The target was acetolactate synthase from Rhodobacterales.

Target sequence: MIYKTLAPITLALVATAATAQEVIVPSGIDVQLYDVILEPATQTARFRFHAPDIGGENGVSFAQAVPDIQYLCDEIVVPGLAENGWMGGDVVISLSANKVAFGVAHPETIQYFQPFSIQAGACMWEDF

Starting nanobody, numbered sequentially along the chain: QVQLVESGGGLVQAGGSLRLSCAASGFTISDSFFWWYRQAPGKEREWVAAILVSKGSTWYADSVKGRFTISRDNAKNTVYLQMNSLKPEDTAVYYCNVAIRLARFRYDKYWGQGTQVTVSA

Predicted starting complex, target first:
Amino acid sequence: MIYKTLAPITLALVATAATAQEVIVPSGIDVQLYDVILEPATQTARFRFHAPDIGGENGVSFAQAVPDIQYLCDEIVVPGLAENGWMGGDVVISLSANKVAFGVAHPETIQYFQPFSIQAGACMWEDF
Amino acid sequence: QVQLVESGGGLVQAGGSLRLSCAASGFTISDSFFWWYRQAPGKEREWVAAILVSKGSTWYADSVKGRFTISRDNAKNTVYLQMNSLKPEDTAVYYCNVAIRLARFRYDKYWGQGTQVTVSA
Repeated sequence: MIYKTLAPITLALVATAATAQEVIVPSGIDVQLYDVILEPATQTARFRFHAPDIGGENGVSFAQAVPDIQYLCDEIVVPGLAENGWMGGDVVISLSANKVAFGVAHPETIQYFQPFSIQAGACMWEDF
Repeated sequence: QVQLVESGGGLVQAGGSLRLSCAASGFTISDSFFWWYRQAPGKEREWVAAILVSKGSTWYADSVKGRFTISRDNAKNTVYLQMNSLKPEDTAVYYCNVAIRLARFRYDKYWGQGTQVTVSA
């Protein structure tokens, strides 16, 4: 009677704690990706970044953040979607002074939101 | 040891030009993001320009757009700031800053010691 023991196949799961991922932007402010929401029904991808230095009298305004937001879409979001096989063409980038839950109103937190459409691998700035 | 050394500052009349250099040692600049910042007396440090060395992409603050040009020379391991049409309000200490890529989302950051630029009326 021959017993075959199956060798355990150990998949090395790299359990990265849900930590913010540092992202370098042209203005040099601190930016971390902290959440990605993919919405297949609307073909929309939401990339949510923490940027503690936005807003306020001495902070970075939306107008000053425009080059950073465009950079994030072109250089972080488009490649990240491609790596995951995402075919949707609509993107919303948010910068938030604090990490906040999606879908809950946070009137105390400064946030910038910018929609884009992806056209031929480039992010096209959209109006609301 | 990573080091950034700024040079090329000095006194210049309004409308003149200067070229700043940021010589890097202890790493190769090819996978780095560089910035120029400036700080005038009594003011907050202000971002001026940025370059992603690998792609050559550049960005500028509105106050310097069209007058300043950031560039790199990989063979000399150096980043430059060409400053044209200088104004008295450009008077500041200019700092070079680098983010060296260690991994996709991990960087080491370093500052230079600064170089003084003074623009006389």

Every structure here, and every verdict on whether binding rose, fell or held steady, was computed rather than measured.

The first step was Ala50Thr in the binder's CDR2 loop, where alanine rested against the target's Pro26. With threonine installed, the nanobody was predicted to bind about equally well, so the starting design remained the baseline. Thr50 kept the packing and added a hydrogen bond to Pro26's backbone, but the binder's Phe33 lost contact with that proline. The gain and loss may have cancelled out.

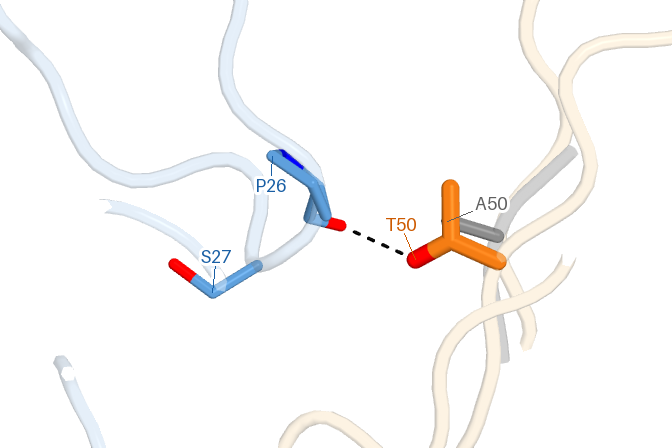
Ala50Thr beside target Pro26 and Ser27, with the old side chain in gray, the new one in orange and the target's residues in blue. Only one of the repeated predictions is pictured each time, with dashes for its possible hydrogen bonds; the discussion ignores those that don't recur across predictions.

Tyr107Pro replaced a CDR3 tyrosine that lay against the target's Ile24. Versus the baseline, predicted binding was far worse. The complex could not be modelled reliably, but proline removes the aromatic ring and restricts the backbone, and either could have hurt.

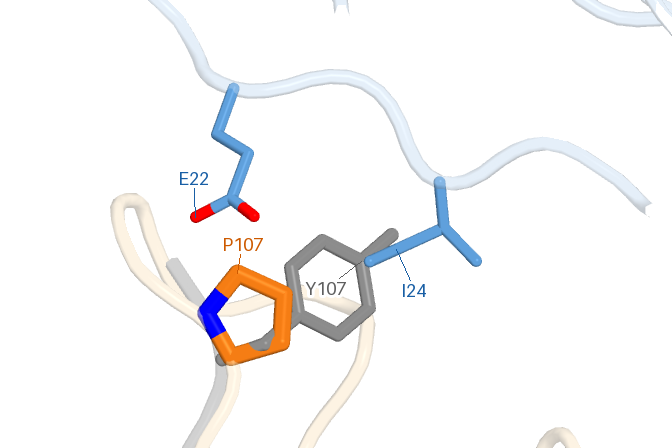
Tyr107Pro with target Glu22 and Ile24.

Tyr107Asn exchanged the same ring, next to target Ile24, for a small amide. The verdict on this variant was much weaker computed binding, again without a trustworthy structure. Asparagine leaves the backbone flexible, so the missing ring was the simplest shared explanation.

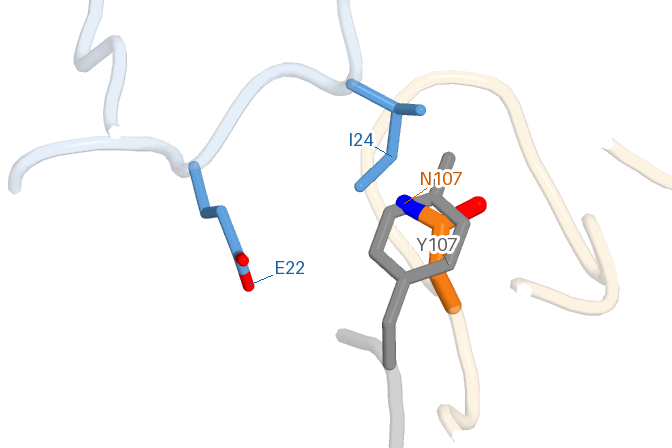
Tyr107Asn with target Glu22 and Ile24.

Back in CDR2, Trp59Tyr altered a residue touching the target's Pro26 and Tyr71. With tyrosine in place, the design was a better predicted binder and became the baseline. Tyr59 kept those partners and also reached target Pro67. Elsewhere in the binder, Trp47 met Pro67, Leu52 met target Glu75, and Trp35 traded contact with target Gly28 for a hydrogen bond to the backbone of target Val25. The smaller ring may have let the surfaces settle closer together.

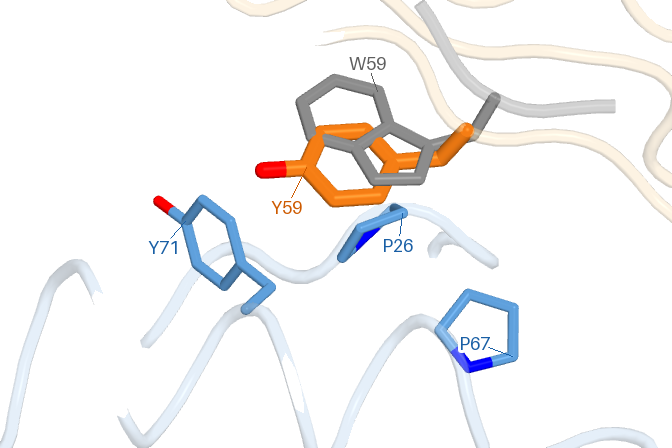
Trp59Tyr among target Pro26, Pro67 and Tyr71.

Ala50Tyr put an aromatic ring where a methyl group had met target Pro26. Against the new baseline, it was expected to bind far worse. No dependable pose emerged, though tyrosine was plausibly too large for the space.

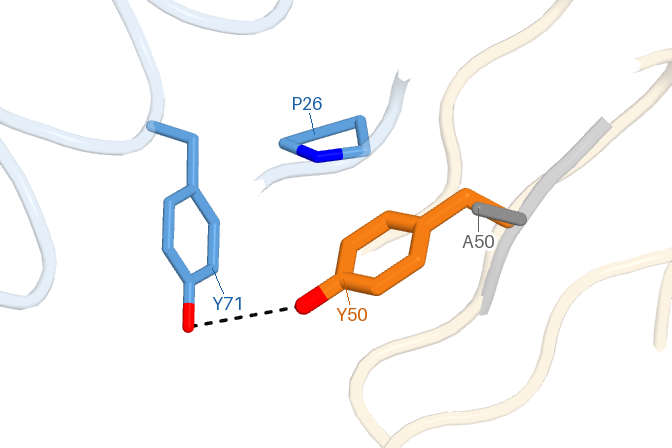
Ala50Tyr near target Pro26 and Tyr71.

In CDR3, Phe105Arg changed a residue that leaned on target Gln21 and formed a backbone-to-backbone hydrogen bond with target Glu22. Here was the deal with this variant: modelled binding fell sharply. Its placement was uncertain, but a flexible, charged side chain was probably a poor stand-in for a flat, nonpolar ring.

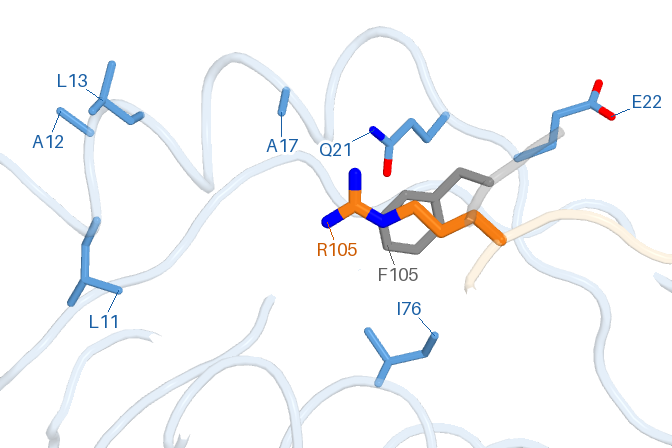
Phe105Arg amid target residues including Leu11, Leu13, Gln21 and Glu22.

Leu52Val shortened a CDR2 side chain that touched target Glu75. With valine installed, the nanobody was predicted to be a far inferior binder and could not be placed with confidence. Valine has less reach and branches closer to the backbone, which might have spoiled the packing or the loop's shape.

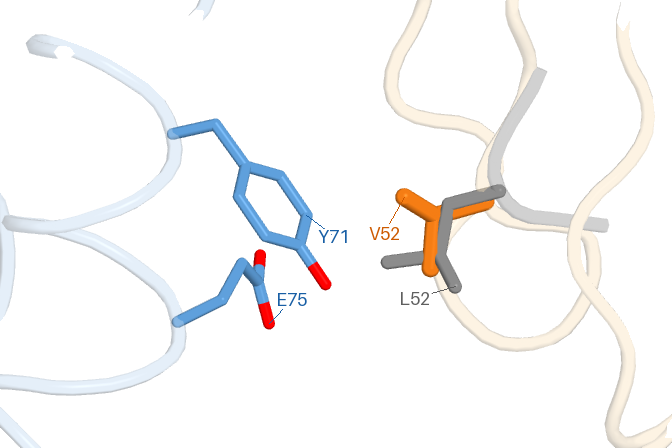
Leu52Val beside target Tyr71 and Glu75.

Ala50Ser added a hydroxyl to the small side chain facing target Pro26. Versus the baseline, computed binding was far better, and the substitution was carried forward alongside Tyr59. Ser50 stayed against Pro26 and hydrogen-bonded to its backbone, while binder Trp35 regained target Gly28 and binder Ala99 met target Ile24. Serine seemed to supply the bond with minimal bulk. Threonine had made it too, so its extra methyl may have offset the benefit, although it was tested before Tyr59 arrived.

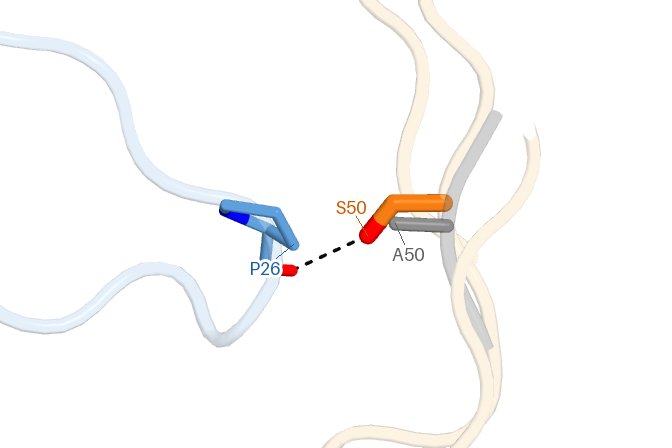
Ala50Ser next to target Pro26.

Arg101Pro changed a CDR3 residue with no lasting contact with the target. For this variant, the prediction was better binding, and it became the baseline. Pro101 made no steady contact either. However, the binder's Phe105 recovered its backbone hydrogen bond to target Glu22, lost in the previous step, and its Tyr107 also met Glu22, while its Ala99 left target Ile24. Proline may have acted indirectly by holding the loop in a useful shape.

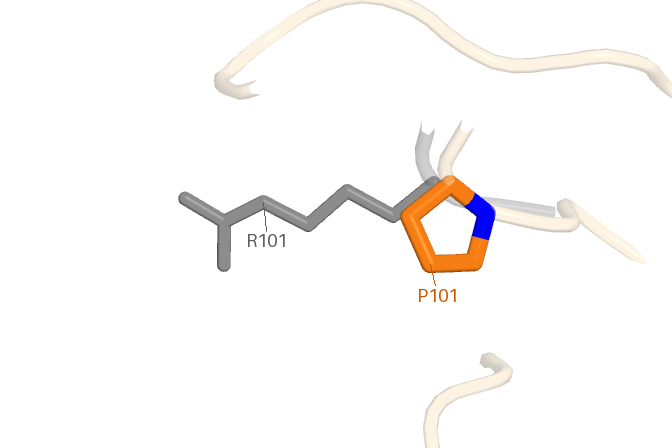
Arg101Pro, with no target residue near enough to be drawn.

Tyr59Lys swapped the ring contacting target Pro26, Pro67 and Tyr71 for a positively charged chain. With lysine there, expected binding was far weaker. The model offered no reliable arrangement, but that cluster of target rings presumably suited an aromatic partner better.

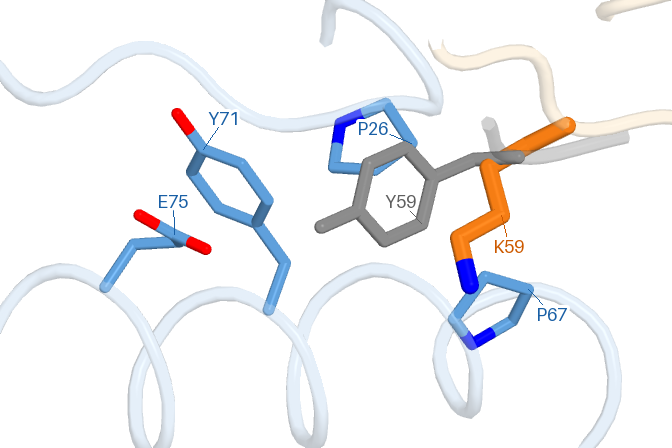
Tyr59Lys with target Pro26, Pro67, Tyr71 and Glu75.

Ser50Ala removed the hydroxyl that bonded to the backbone of target Pro26. Compared with the baseline, the reversion was predicted to bind far worse. Alanine still touched Pro26, and the hydrogen bond was the only contact lost, which strongly suggested that it underlay serine's advantage.

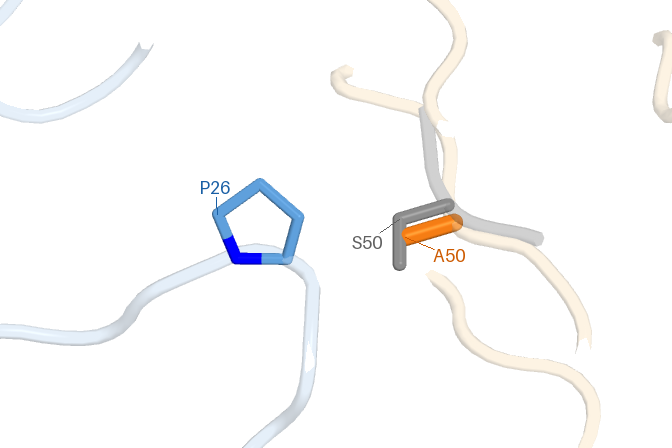
Ser50Ala next to target Pro26.

Tyr59Ile offered a branched hydrocarbon in place of the ring lying against target Pro26, Pro67 and Tyr71. The story for this variant was a large drop in computed binding, with no convincing pose. Taken with lysine and tryptophan, it hinted that the site needed a ring of suitable size, and that hydrophobicity alone was not enough.

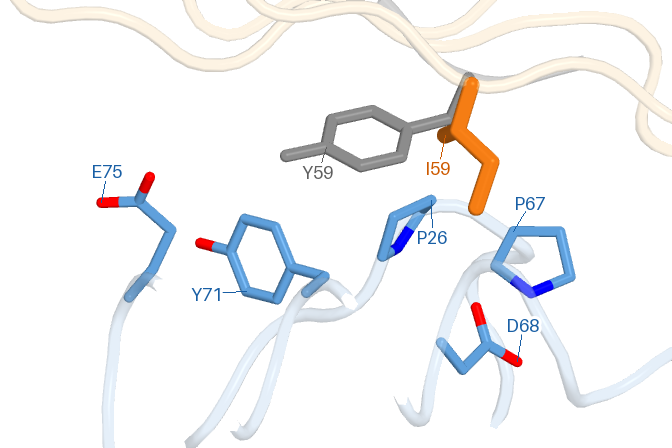
Tyr59Ile laid onto the earlier design's pose, with target Pro26, Pro67, Asp68, Tyr71 and Glu75.

Lys55Tyr replaced a CDR2 lysine that lay along target Glu75 and formed a salt bridge with it. With tyrosine installed, the design was a much poorer predicted binder. Its geometry was unresolved, but losing the positive charge opposite the glutamate was a likely cause.

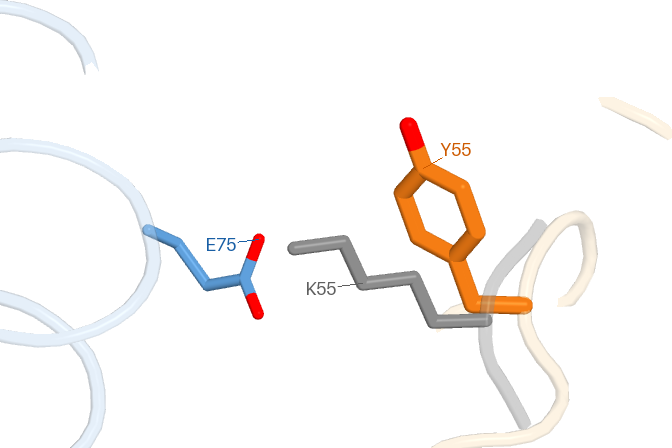
Lys55Tyr beside target Glu75.

In CDR1, Trp35Leu changed a residue that touched the target's Ile24 and Gly28 and hydrogen-bonded to its backbone at Val25 and Pro26. Versus the baseline, modelled binding was far worse. Leu35 only grazed the stretch from Val25 to Gly28. Binder Phe105 and Tyr107 also let go of target Glu22, although binder Ala99 picked up Ile24. Leucine lacks both the broad face and the NH donor of an indole, which probably explained the decline.

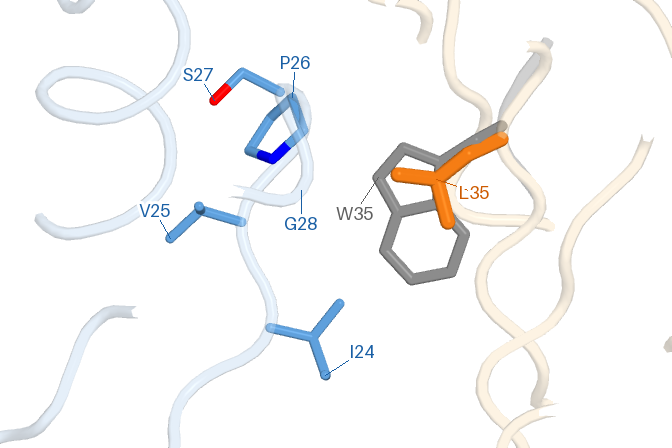
Trp35Leu along target Ile24 through Gly28.

Ser50Asn tried a longer polar group where serine nestled against target Pro26 and bonded to its backbone. Here was the deal with asparagine: predicted binding was far weaker, and the pose was uncertain. An amide can donate a hydrogen bond too, so size or geometry was the likelier obstacle.

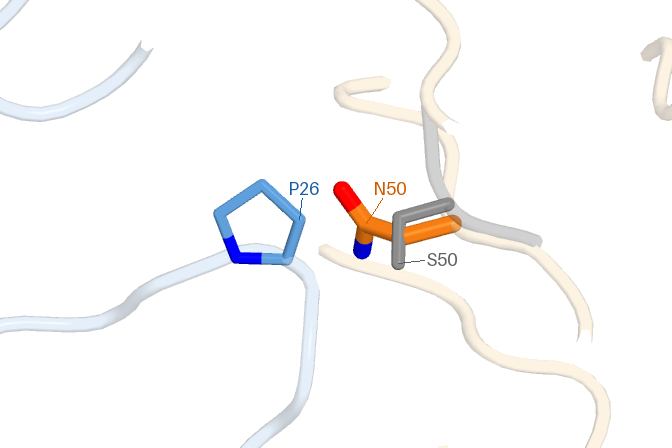
Ser50Asn next to target Pro26.

Tyr107Arg brought a positive charge to the position resting on target Glu22 and Ile24. With arginine in place, the nanobody was expected to be a far inferior binder. Arg107 kept Ile24 but did not pair with Glu22, which also lost its backbone bond to binder Phe105 and its salt bridge to binder Lys109. Tyrosine may have been supporting this whole portion of CDR3.

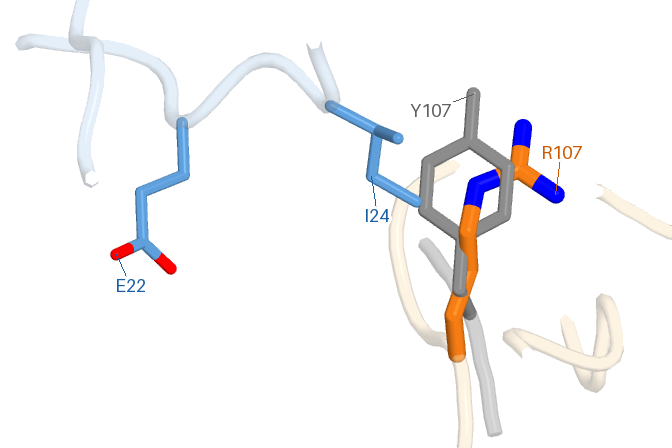
Tyr107Arg with target Glu22 and Ile24.

Tyr107His put a smaller ring where tyrosine met target Glu22 and Ile24. Relative to the baseline, computed binding was worse, though the drop was milder than for the other replacements here. His107 held Ile24, now joined by binder Ala99, but its Glu22 contact and binder Phe105's backbone bond disappeared. An aromatic ring apparently preserved part of tyrosine's role.

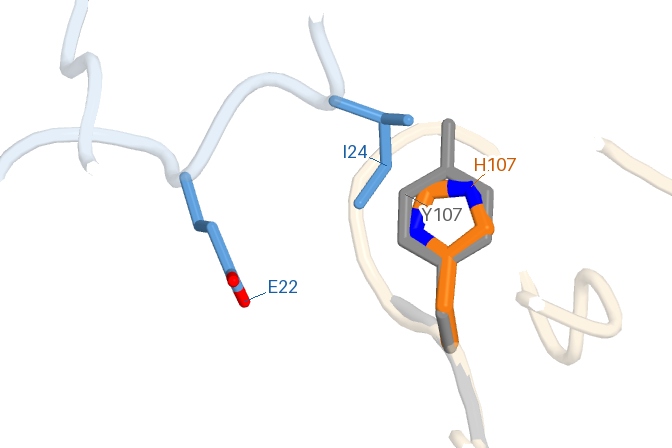
Tyr107His with target Glu22 and Ile24.

Phe33Leu altered a CDR1 residue spanning target Ile24, Pro26 and Tyr71. The verdict on this variant was far worse predicted binding. Leu33 retained only Ile24, and binder Phe105 again lost its bond to target Glu22. Leucine seemed too small to bridge the target's loop and helix.

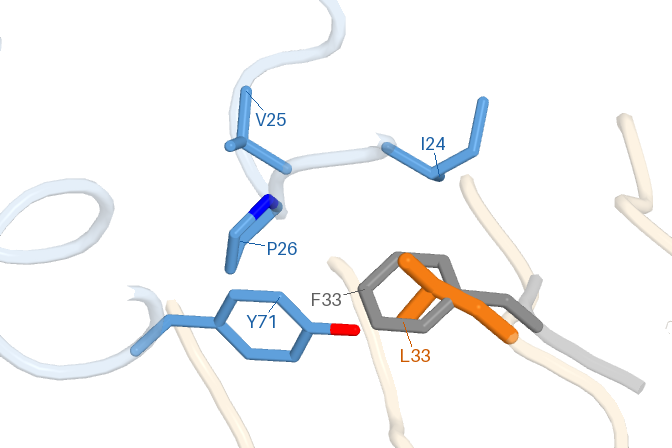
Phe33Leu among target Ile24, Val25, Pro26 and Tyr71.

The best design carried Trp59Tyr, Ala50Ser and Arg101Pro. It was predicted to bind far better than the starting nanobody, with a confidently modelled interface.

Final sequence: QVQLVESGGGLVQAGGSLRLSCAASGFTISDSFFWWYRQAPGKEREWVASILVSKGSTYYADSVKGRFTISRDNAKNTVYLQMNSLKPEDTAVYYCNVAIPLARFRYDKYWGQGTQVTVSA

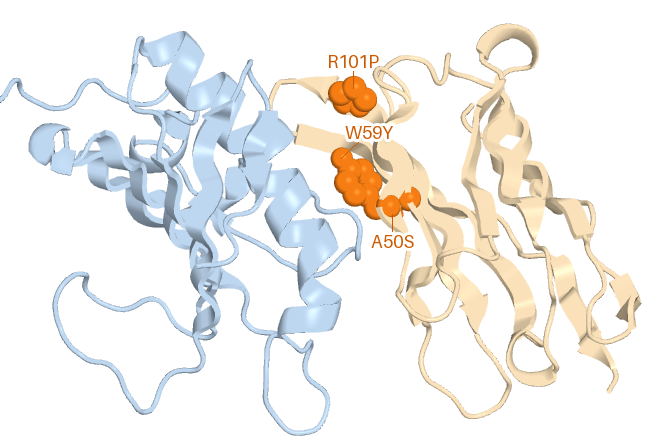
The final complex, with the target in pale blue, the binder in pale orange and the side chains that differ from the start as orange spheres.

Overall, the predictions favored a binder that surrounded the target's Ile24 to Gly28 loop with aromatic rings and hydrogen-bonded to its backbone. On the binder, that meant Phe33 and Tyr59 bridging target Pro26 and the neighboring helix, Trp35 lying along the loop, and a small hydroxyl donor, serine, at position 50. Framework Trp47 joined this cluster but was never varied.

Around that core, they favored leucine at binder position 52 and a positively charged lysine at 55, both facing target Glu75. In CDR3 they preferred Phe105 against target Leu11, Leu13 and Gln21, Tyr107 against target Glu22 and Ile24, and Pro101, perhaps for loop shape. Binder Arg104 and Lys109 formed salt bridges with target Glu83 and Glu22, respectively, though their importance went untested.

The changes to avoid, by these predictions, were replacing the rings at binder positions 33, 35, 59, 105 or 107 with nonaromatic side chains, shrinking Tyr107 to histidine or Leu52 to valine, trading Lys55 for a neutral ring, and either crowding position 50 or removing its hydroxyl.